# A nanobody against ribosomal protein uL29

The target is uL29, a protein of the large ribosomal subunit, here from an unclassified Candidatus Omnitrophota bacterium. The site spans its N-terminal helices and its C-terminal end.

Target: MKAHQLRMLSKEELRNRLRELKKEIMELNFQKKTAKVEKPHLFKEKRREVARILTILKEKENEKD

Starting nanobody: QVQLQESGGGLVQAGGSLRLSCAASERPVRDFTMGWFRQAPGREREFLAQIRPRSDRTYYAESVKDRTTISRDNAKNTVYLEMNNLNADDTGIYFCAALEIPGGNPGLALLYWGQGTQVTVSS

In silico complex, binder last:
């Protein structure tokens, strides 16, 4: 997801997306080791999305719930 | 799909206020997270404000939160942006956006954009 979409999510939705991304990254690592499939652009894109989510969560840390 | 049309832009004097409207068609605005963004010349599109679906919960970018209000009128299927105390840095194209999250799954999120409305702040 791009920054524009992520900024429209709530803190809970961002945490859920972060959890999903961490699982996807682990699955790509497993495929790389066992099936010899290399998808470096997908790794890069997912890691960048994780970084964006963490930045946005920090900006929202003072948001009242 | 949802279709979004912004209006209410134009020339505003510094220190003045803007009031923008975003009329939606095909689907109710209450089903989306609705938001406003802007894009100044030569800059990236900047998030300003959002309002949650089926609630009055709002969130504002820190840089504008003290002078900005987003609101929704479900009967008119319209979302509004009010911003006070304008200055030259507020000049840009203002975009309405709608985000849907099918099944509550953020990985499936779809973002829709309006065409934008120009706001120009003169000193």
């Amino acid at each position: 997801m791009k920054a524009h979409q992520l900024r429209m999510l709530s803190k809970e939705e961002l945490r859920n997306r972060l959890r999903e991304l961490k699982k996807e990254i682990m699955e790509l690592n497993f495929q790389k080791k066992t099936a010899k499939v290399e998808k470096p652009h997908l790794f890069k894109e997912k890691r960048r999305e994780v970084a964006r989510i963490l930045t946005i969560l920090k900006e929202k840390e003072n948001e009242k719930d | 799909q949802v279709q979004l049309q912004e209006s209410g832009g134009g020339l505003v004097q510094a220190g003045g206020s803007l009031r923008l409207s975003c009329a939606a068609s095909e689907r109710p605005v209450r089903d989306f997270t609705m938001g406003w963004f802007r894009q100044a010349p030569g800059r990236e599109r900047e998030f300003l404000a959002q309002i949650r679906p089926r609630s009055d919960r709002t969130y504002y970018a820190e840089s504008v939160k003290d002078r900005t209000t987003i609101s929704r009128d479900n009967a008119k299927n319209t979302v509004y942006l009010e911003m006070n105390n304008l200055n030259a840095d507020d000049t840009g194209i203002y975009f309405c956006a709608a985000l849907e999250i099918p099944g509550g799954n953020p990985g499936l999120a779809l973002l829709y954009w309006g065409q934008g409305t120009q706001v120009t702040v003169s000193s």

All structures and binding changes here are computed by a model, not measured. Numbering runs sequentially along each chain, without an antibody scheme. Each step alters the template, the best design so far. Replaced residues belong to the nanobody, and the residues they touch belong to the target.

## CDR3 and its surroundings

Step 1 is Y59H+A109P+L111V. Tyr59 in CDR2 rests on the target's Lys60 and Glu63, while in CDR3 Ala109 grazes Met1 and Gln5, and Leu111 lies against His4 and Gln5. The combination likely disfavors complex formation, and strongly. No reliable pose emerges, though shrinking two contact residues could cost packing.

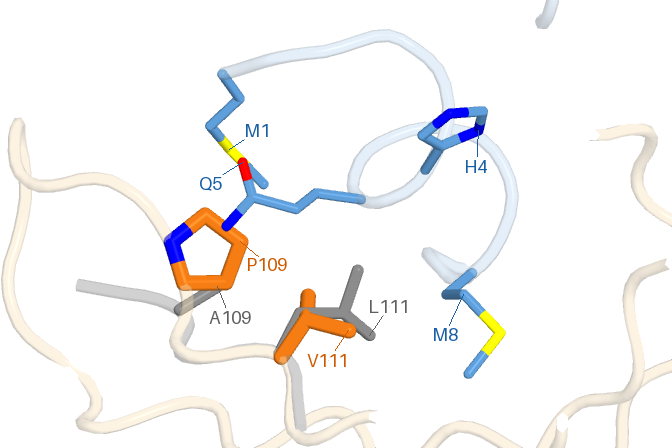
L111V+A109P laid onto the template's pose near Met1, His4, Gln5 and Met8, with old side chains gray, new ones orange and target residues blue. Here and below, any dashes link polar atoms that lie close in one sampled model; the discussion ignores those that don't recur across predictions.

Step 2 tries R57N+L99R+A109P. Arg57 skims the target's Lys64 and Asp65, Leu99 sits against Met8, and Ala109 grazes Met1 and Gln5. The predicted verdict is a large loss. The model cannot place this variant confidently. A charge beside greasy Met8 may be unwelcome, but the proline shared with step 1 is also suspect.

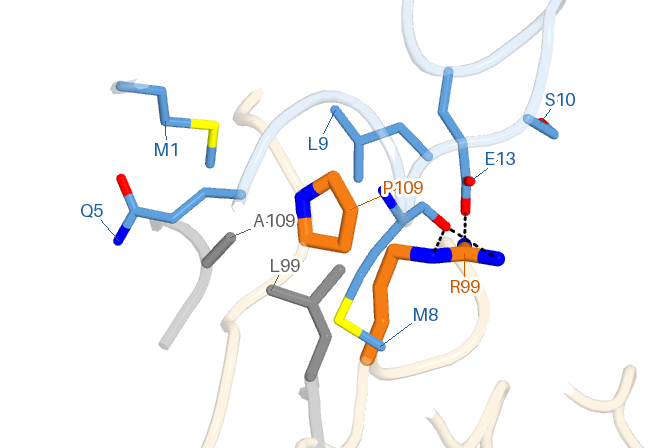
L99R+A109P near the target's Met1, Gln5 and Met8.

In step 3, M34V+L111F changes Met34, which hardly reaches the target's Met8, and Leu111, against His4 and Gln5. Swap these in and the nanobody ends up a stronger predicted binder, becoming the template. Val34 remains peripheral, while Phe111 covers Gln5 and Met8. Elsewhere, binder Phe47 gains His4 and Pro106 gains Asn16, though Gln50 eases off Met8. An aromatic ring against methionine sulfur is a plausible benefit, but neither replacement is tested alone.

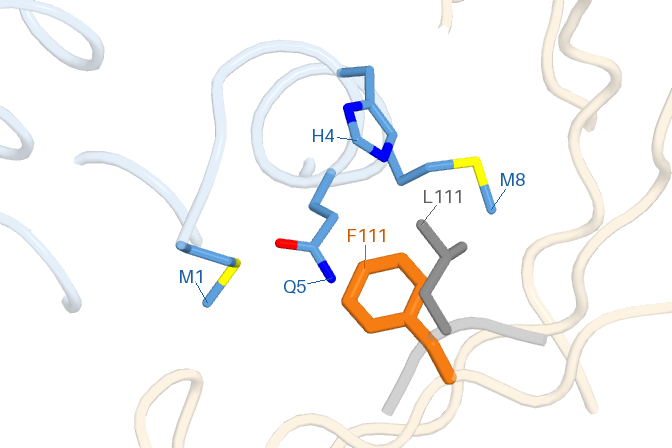
L111F beside the target's His4, Gln5 and Met8.

Step 4 is P102K+G107A+F111L. Pro102 has no lasting contact, Gly107 brushes the target's Arg17, and Phe111 covers Gln5 and Met8. The set leaves the predicted hold much looser than the template's. With no dependable pose, losing the ring is only one possible cause.

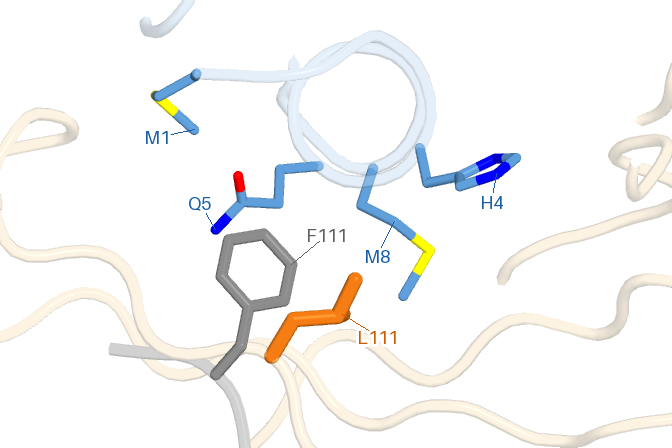
F111L beside the target's His4, Gln5 and Met8.

## CDR2 and CDR3 around Met8 and Glu13

Step 5 brings Q50L+P106V+G107A. Gln50 lies loosely near the target's Arg7, Met8, Leu9 and Lys60. Pro106 rests on Glu13, Asn16 and Arg17, and Gly107 brushes Arg17. The trio likely favors complex formation and is carried forward. Leu50 now presses on Met8, Val106 keeps Glu13 and Arg17, and Ala107 edges toward Glu20. Binder Arg52 adds a hydrogen bond to Leu9's backbone but nears the like-charged Lys60, and some packing on His4 and Met8 rearranges. Replacing proline and glycine may let CDR3 settle better along the helix.

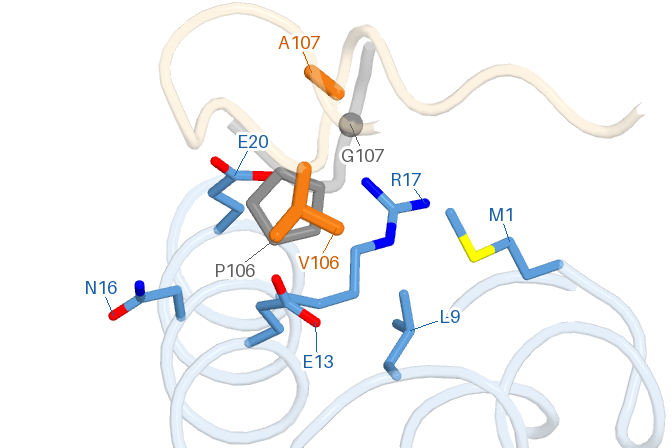
P106V+G107A near the target's Glu13, Asn16, Arg17 and Glu20.

Step 6 tests R52K+L99I. Arg52 hydrogen-bonds to the backbone of the target's Met8 and Leu9, touches Ser10 and sits near Lys60. Leu99 contacts Met8. The computed verdict is a heavy loss, without a credible pose. Both replacements look conservative, yet lysine lacks arginine's spread of hydrogen-bond donors, and isoleucine branches closer to the backbone than leucine.

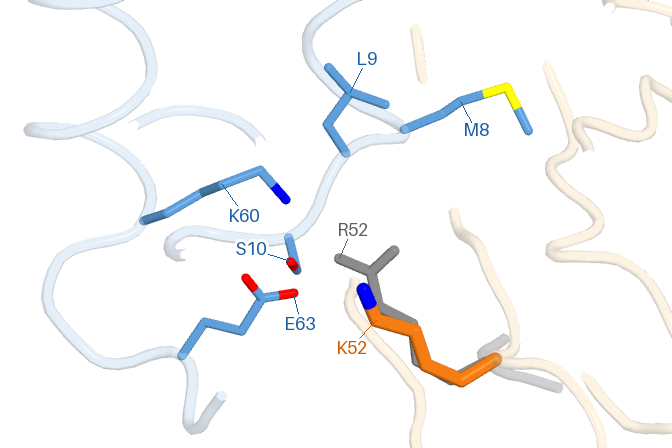
R52K near the target's Met8, Leu9, Ser10 and Lys60.

Step 7, L50Y+L99Y, replaces two leucines that lean on the target's Met8. With both tyrosines in, the nanobody is expected to bind far more weakly. Its placement is uncertain, perhaps because two large rings crowd the same methionine.

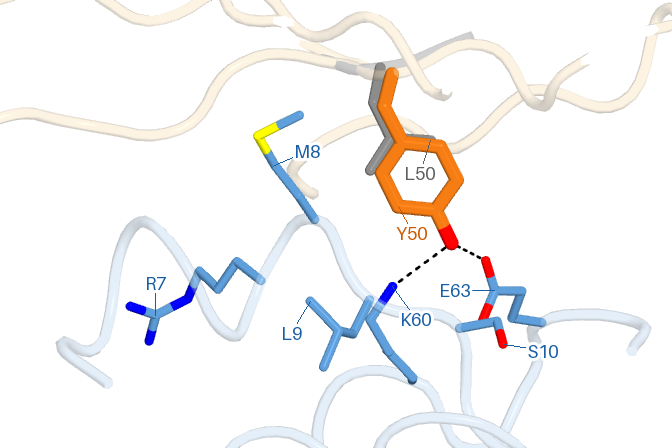
L50Y near the target's Arg7, Met8 and Leu9.

Step 8 combines P102L+V106P+F111L. Pro102 makes no stable contact, Val106 lies on the target's Glu13 and Arg17, and Phe111 on Gln5 and Met8. The modelled grip loosens sharply. Leu102 finds no partner, Leu111 keeps the ring's partners, and Pro106 retains only Glu13. Losing Arg17 may matter, but contacts are gained elsewhere, so they explain the drop poorly.

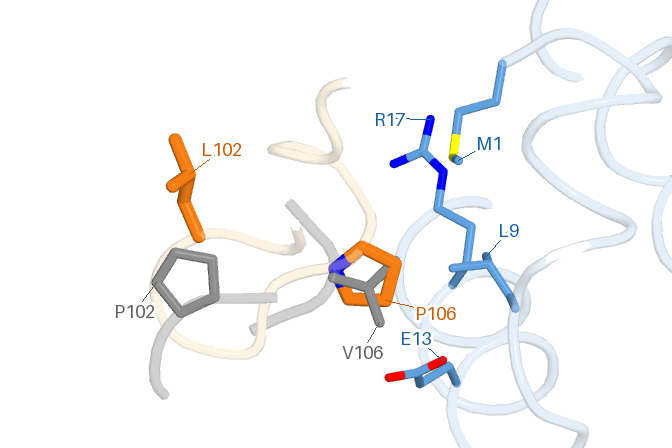
V106P+P102L with the target's Leu9, Glu13 and Arg17.

Step 9 is L50Q+N105I, where Leu50 presses on the target's Met8 and Asn105 just reaches Glu20. The pair likely favors complex formation and joins the template. The restored Gln50 hydrogen-bonds to Met8's backbone, while Ile105 stays marginal. Binder Thr33 regains Met8, and Arg45 and Phe47 regain His4. Arg52 loses its Leu9 bond but moves clear of Lys60. The new polar bond and reduced repulsion may both help, although Ile105's share is unknown.

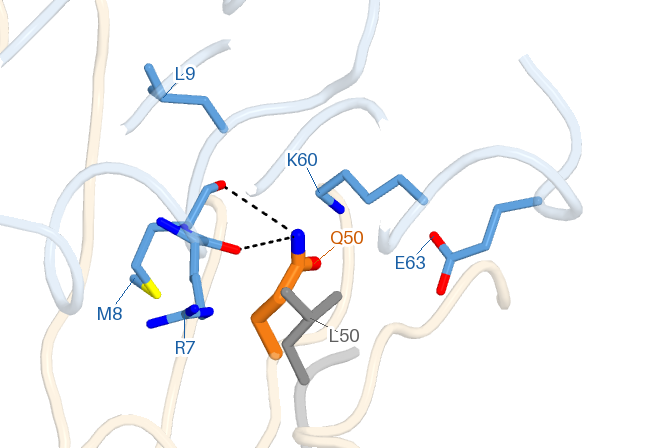
L50Q near the target's Arg7, Met8, Leu9 and Lys60.

## The helix face and the rim of the site

Step 10 makes L99F+I105V+A107I. Leu99 touches the target's Met8, Ile105 grazes Glu20, and Ala107 now hydrogen-bonds to Glu20 through its own backbone. The model's verdict is a steep loss. No convincing pose forms, possibly because added bulk at 99 or 107 keeps CDR3 from seating.

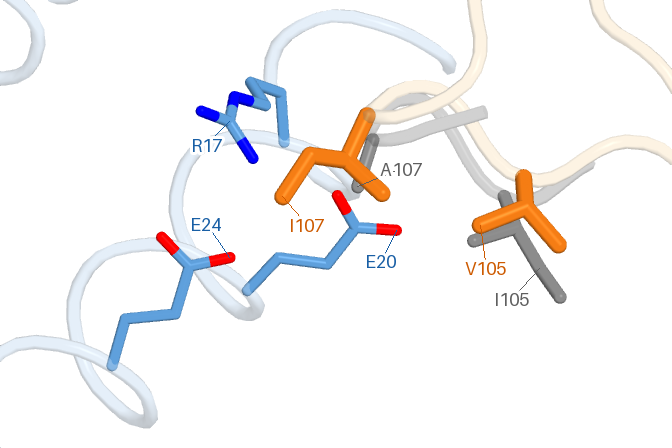
A107I+I105V near the target's Arg17, Glu20 and Glu24.

Step 11 is T33V+R52G+F111R. Thr33 meets the target's Met8, and Phe111 now spans Met1, Gln5 and Met8. Arg52 bonds to Met8's backbone, touches Ser10 and forms a salt bridge with Glu13. Swapping all three gives a much weaker predicted binder, with no trustworthy pose. Removing both a polar anchor and a hydrophobic cover is a likely reason.

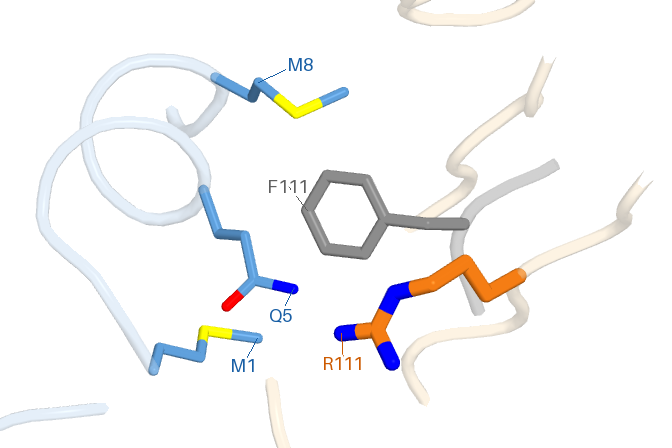
F111R beside the target's Met1, Gln5 and Met8.

Step 12 pairs R52S+I101F, changing that same arginine and Ile101, which rests on the target's Glu13. The computed hold becomes far looser. Phe101 reaches Leu9 as well as Glu13, but Ser52 keeps no steady contact. Extra packing apparently cannot make up for the lost salt bridge and hydrogen bond.

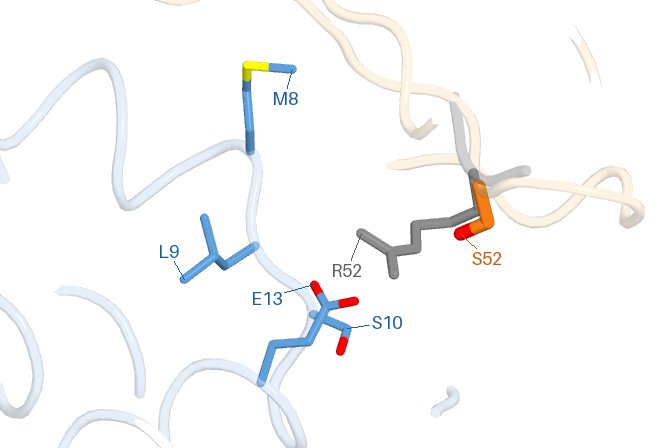
R52S near the target's Met8, Ser10 and Glu13.

In step 13, Y59N+A107H replaces Tyr59, lying on the target's Lys60 and Glu63, and Ala107, backbone-bonded to Glu20. This likely disfavors complex formation, plainly though less severely. His107 keeps that bond and adds another, plus packing, with Glu20. Asn59, however, only skims Arg7, Lys60 and Glu63, while binder Gln50 loses its Met8 bond and Arg52 loses Ser10. The tyrosine may brace CDR2.

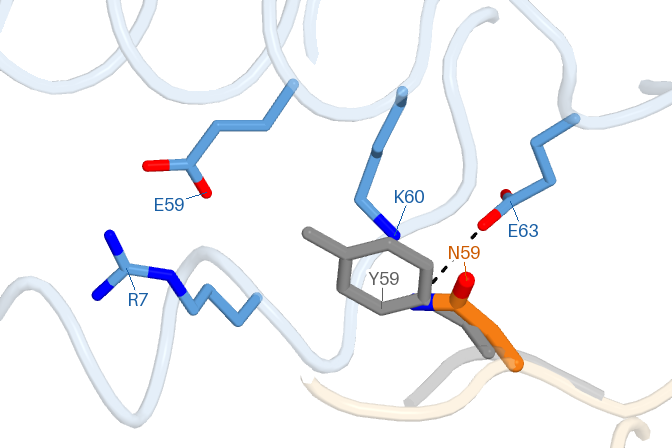
Y59N near the target's Arg7, Lys60 and Glu63.

## The N-terminal patch

Step 14 tries T33V+F111T. Thr33 contacts the target's Met8, and Phe111 covers Met1, Gln5 and Met8. The predicted verdict is a large loss. Val33 still meets Met8, but Thr111 offers only a hydrogen bond to Gln5. Despite some new contacts, binder Arg45 and Phe47 slip off His4, and Arg52 off Ser10. A small polar side chain probably leaves this patch poorly covered.

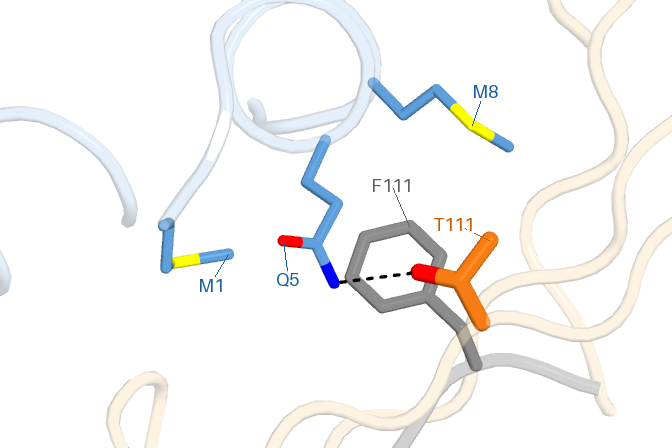
F111T beside the target's Met1, Gln5 and Met8.

Step 15, A107V+F111Y, enlarges the alanine at the target's Glu20 and the ring over Met1, Gln5 and Met8. The nanobody comes out a far weaker binder in the model. Both positions keep their contacts, Val107 adds packing on Glu20, and Tyr111 bonds to Gln5's backbone. Only binder Arg52's touch on Ser10 disappears, so the contacts do not account for the result.

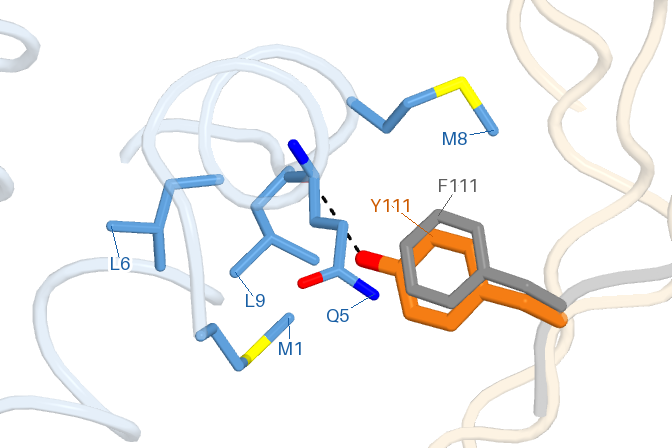
F111Y near the target's Met1, Gln5 and Met8.

Step 16 is R30N+V34M+F111L. Arg30 has no regular partner, Val34 hardly reaches the target's Met8, and Phe111 spans Met1, Gln5 and Met8. The predicted hold is much looser. Asn30 and Met34 stay peripheral, and Leu111 trades Met1 for His4. Binder Ala109 gains a bond to Gln5, but Gln50 loses its bond to Met8 and Val106 its bond to Glu20. Undoing step 3 may shift the whole pose.

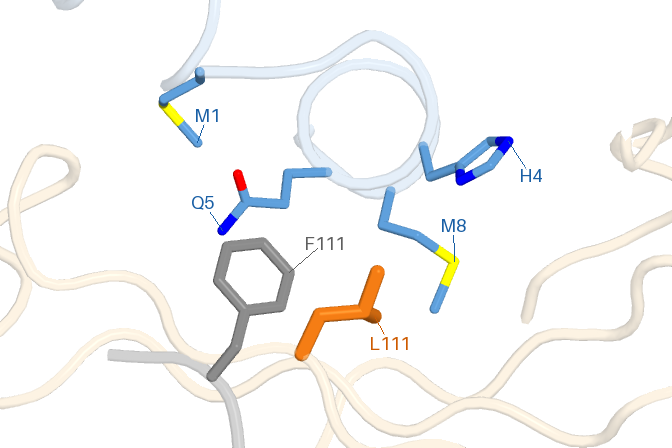
F111L beside the target's Met1, His4, Gln5 and Met8.

## What uL29 asks of a binder

The best design is the step 9 template, carrying M34V+N105I+P106V+G107A+L111F. Its modelled interface is confident, and it is predicted to bind far better than the start.

Final nanobody: QVQLQESGGGLVQAGGSLRLSCAASERPVRDFTVGWFRQAPGREREFLAQIRPRSDRTYYAESVKDRTTISRDNAKNTVYLEMNNLNADDTGIYFCAALEIPGGIVALALFYWGQGTQVTVSS

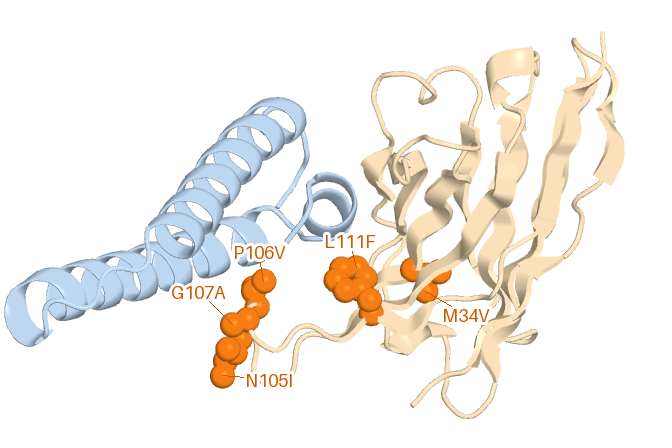
The final complex, target pale blue and binder pale orange, with side chains that differ from the start as orange spheres.

Every step changes several residues, so individual preferences are inferences. The predictions favor enclosing the target's Met8 with binder Thr33, Phe37, Phe47, Leu99 and Phe111, while Gln50 and Arg52 hydrogen-bond to its backbone. Framework residues, including Arg45 and Trp113, cover the target's His4.

Along the helix, they favor arginine at binder position 52 for the salt bridge to Glu13, and compact Val106 and Ala107, whose backbones bond to Glu20. At the target's C-terminal end, binder Tyr59 supplies a ring for Lys60 and Glu63, and Arg57 bonds to the backbone of Lys64 and Asp65.

The predictions argue against replacing the binder's Arg52, Tyr59, Leu99 or Phe111, enlarging Ala107, or putting proline at 109. Extra contacts alone are no guarantee of better predicted binding.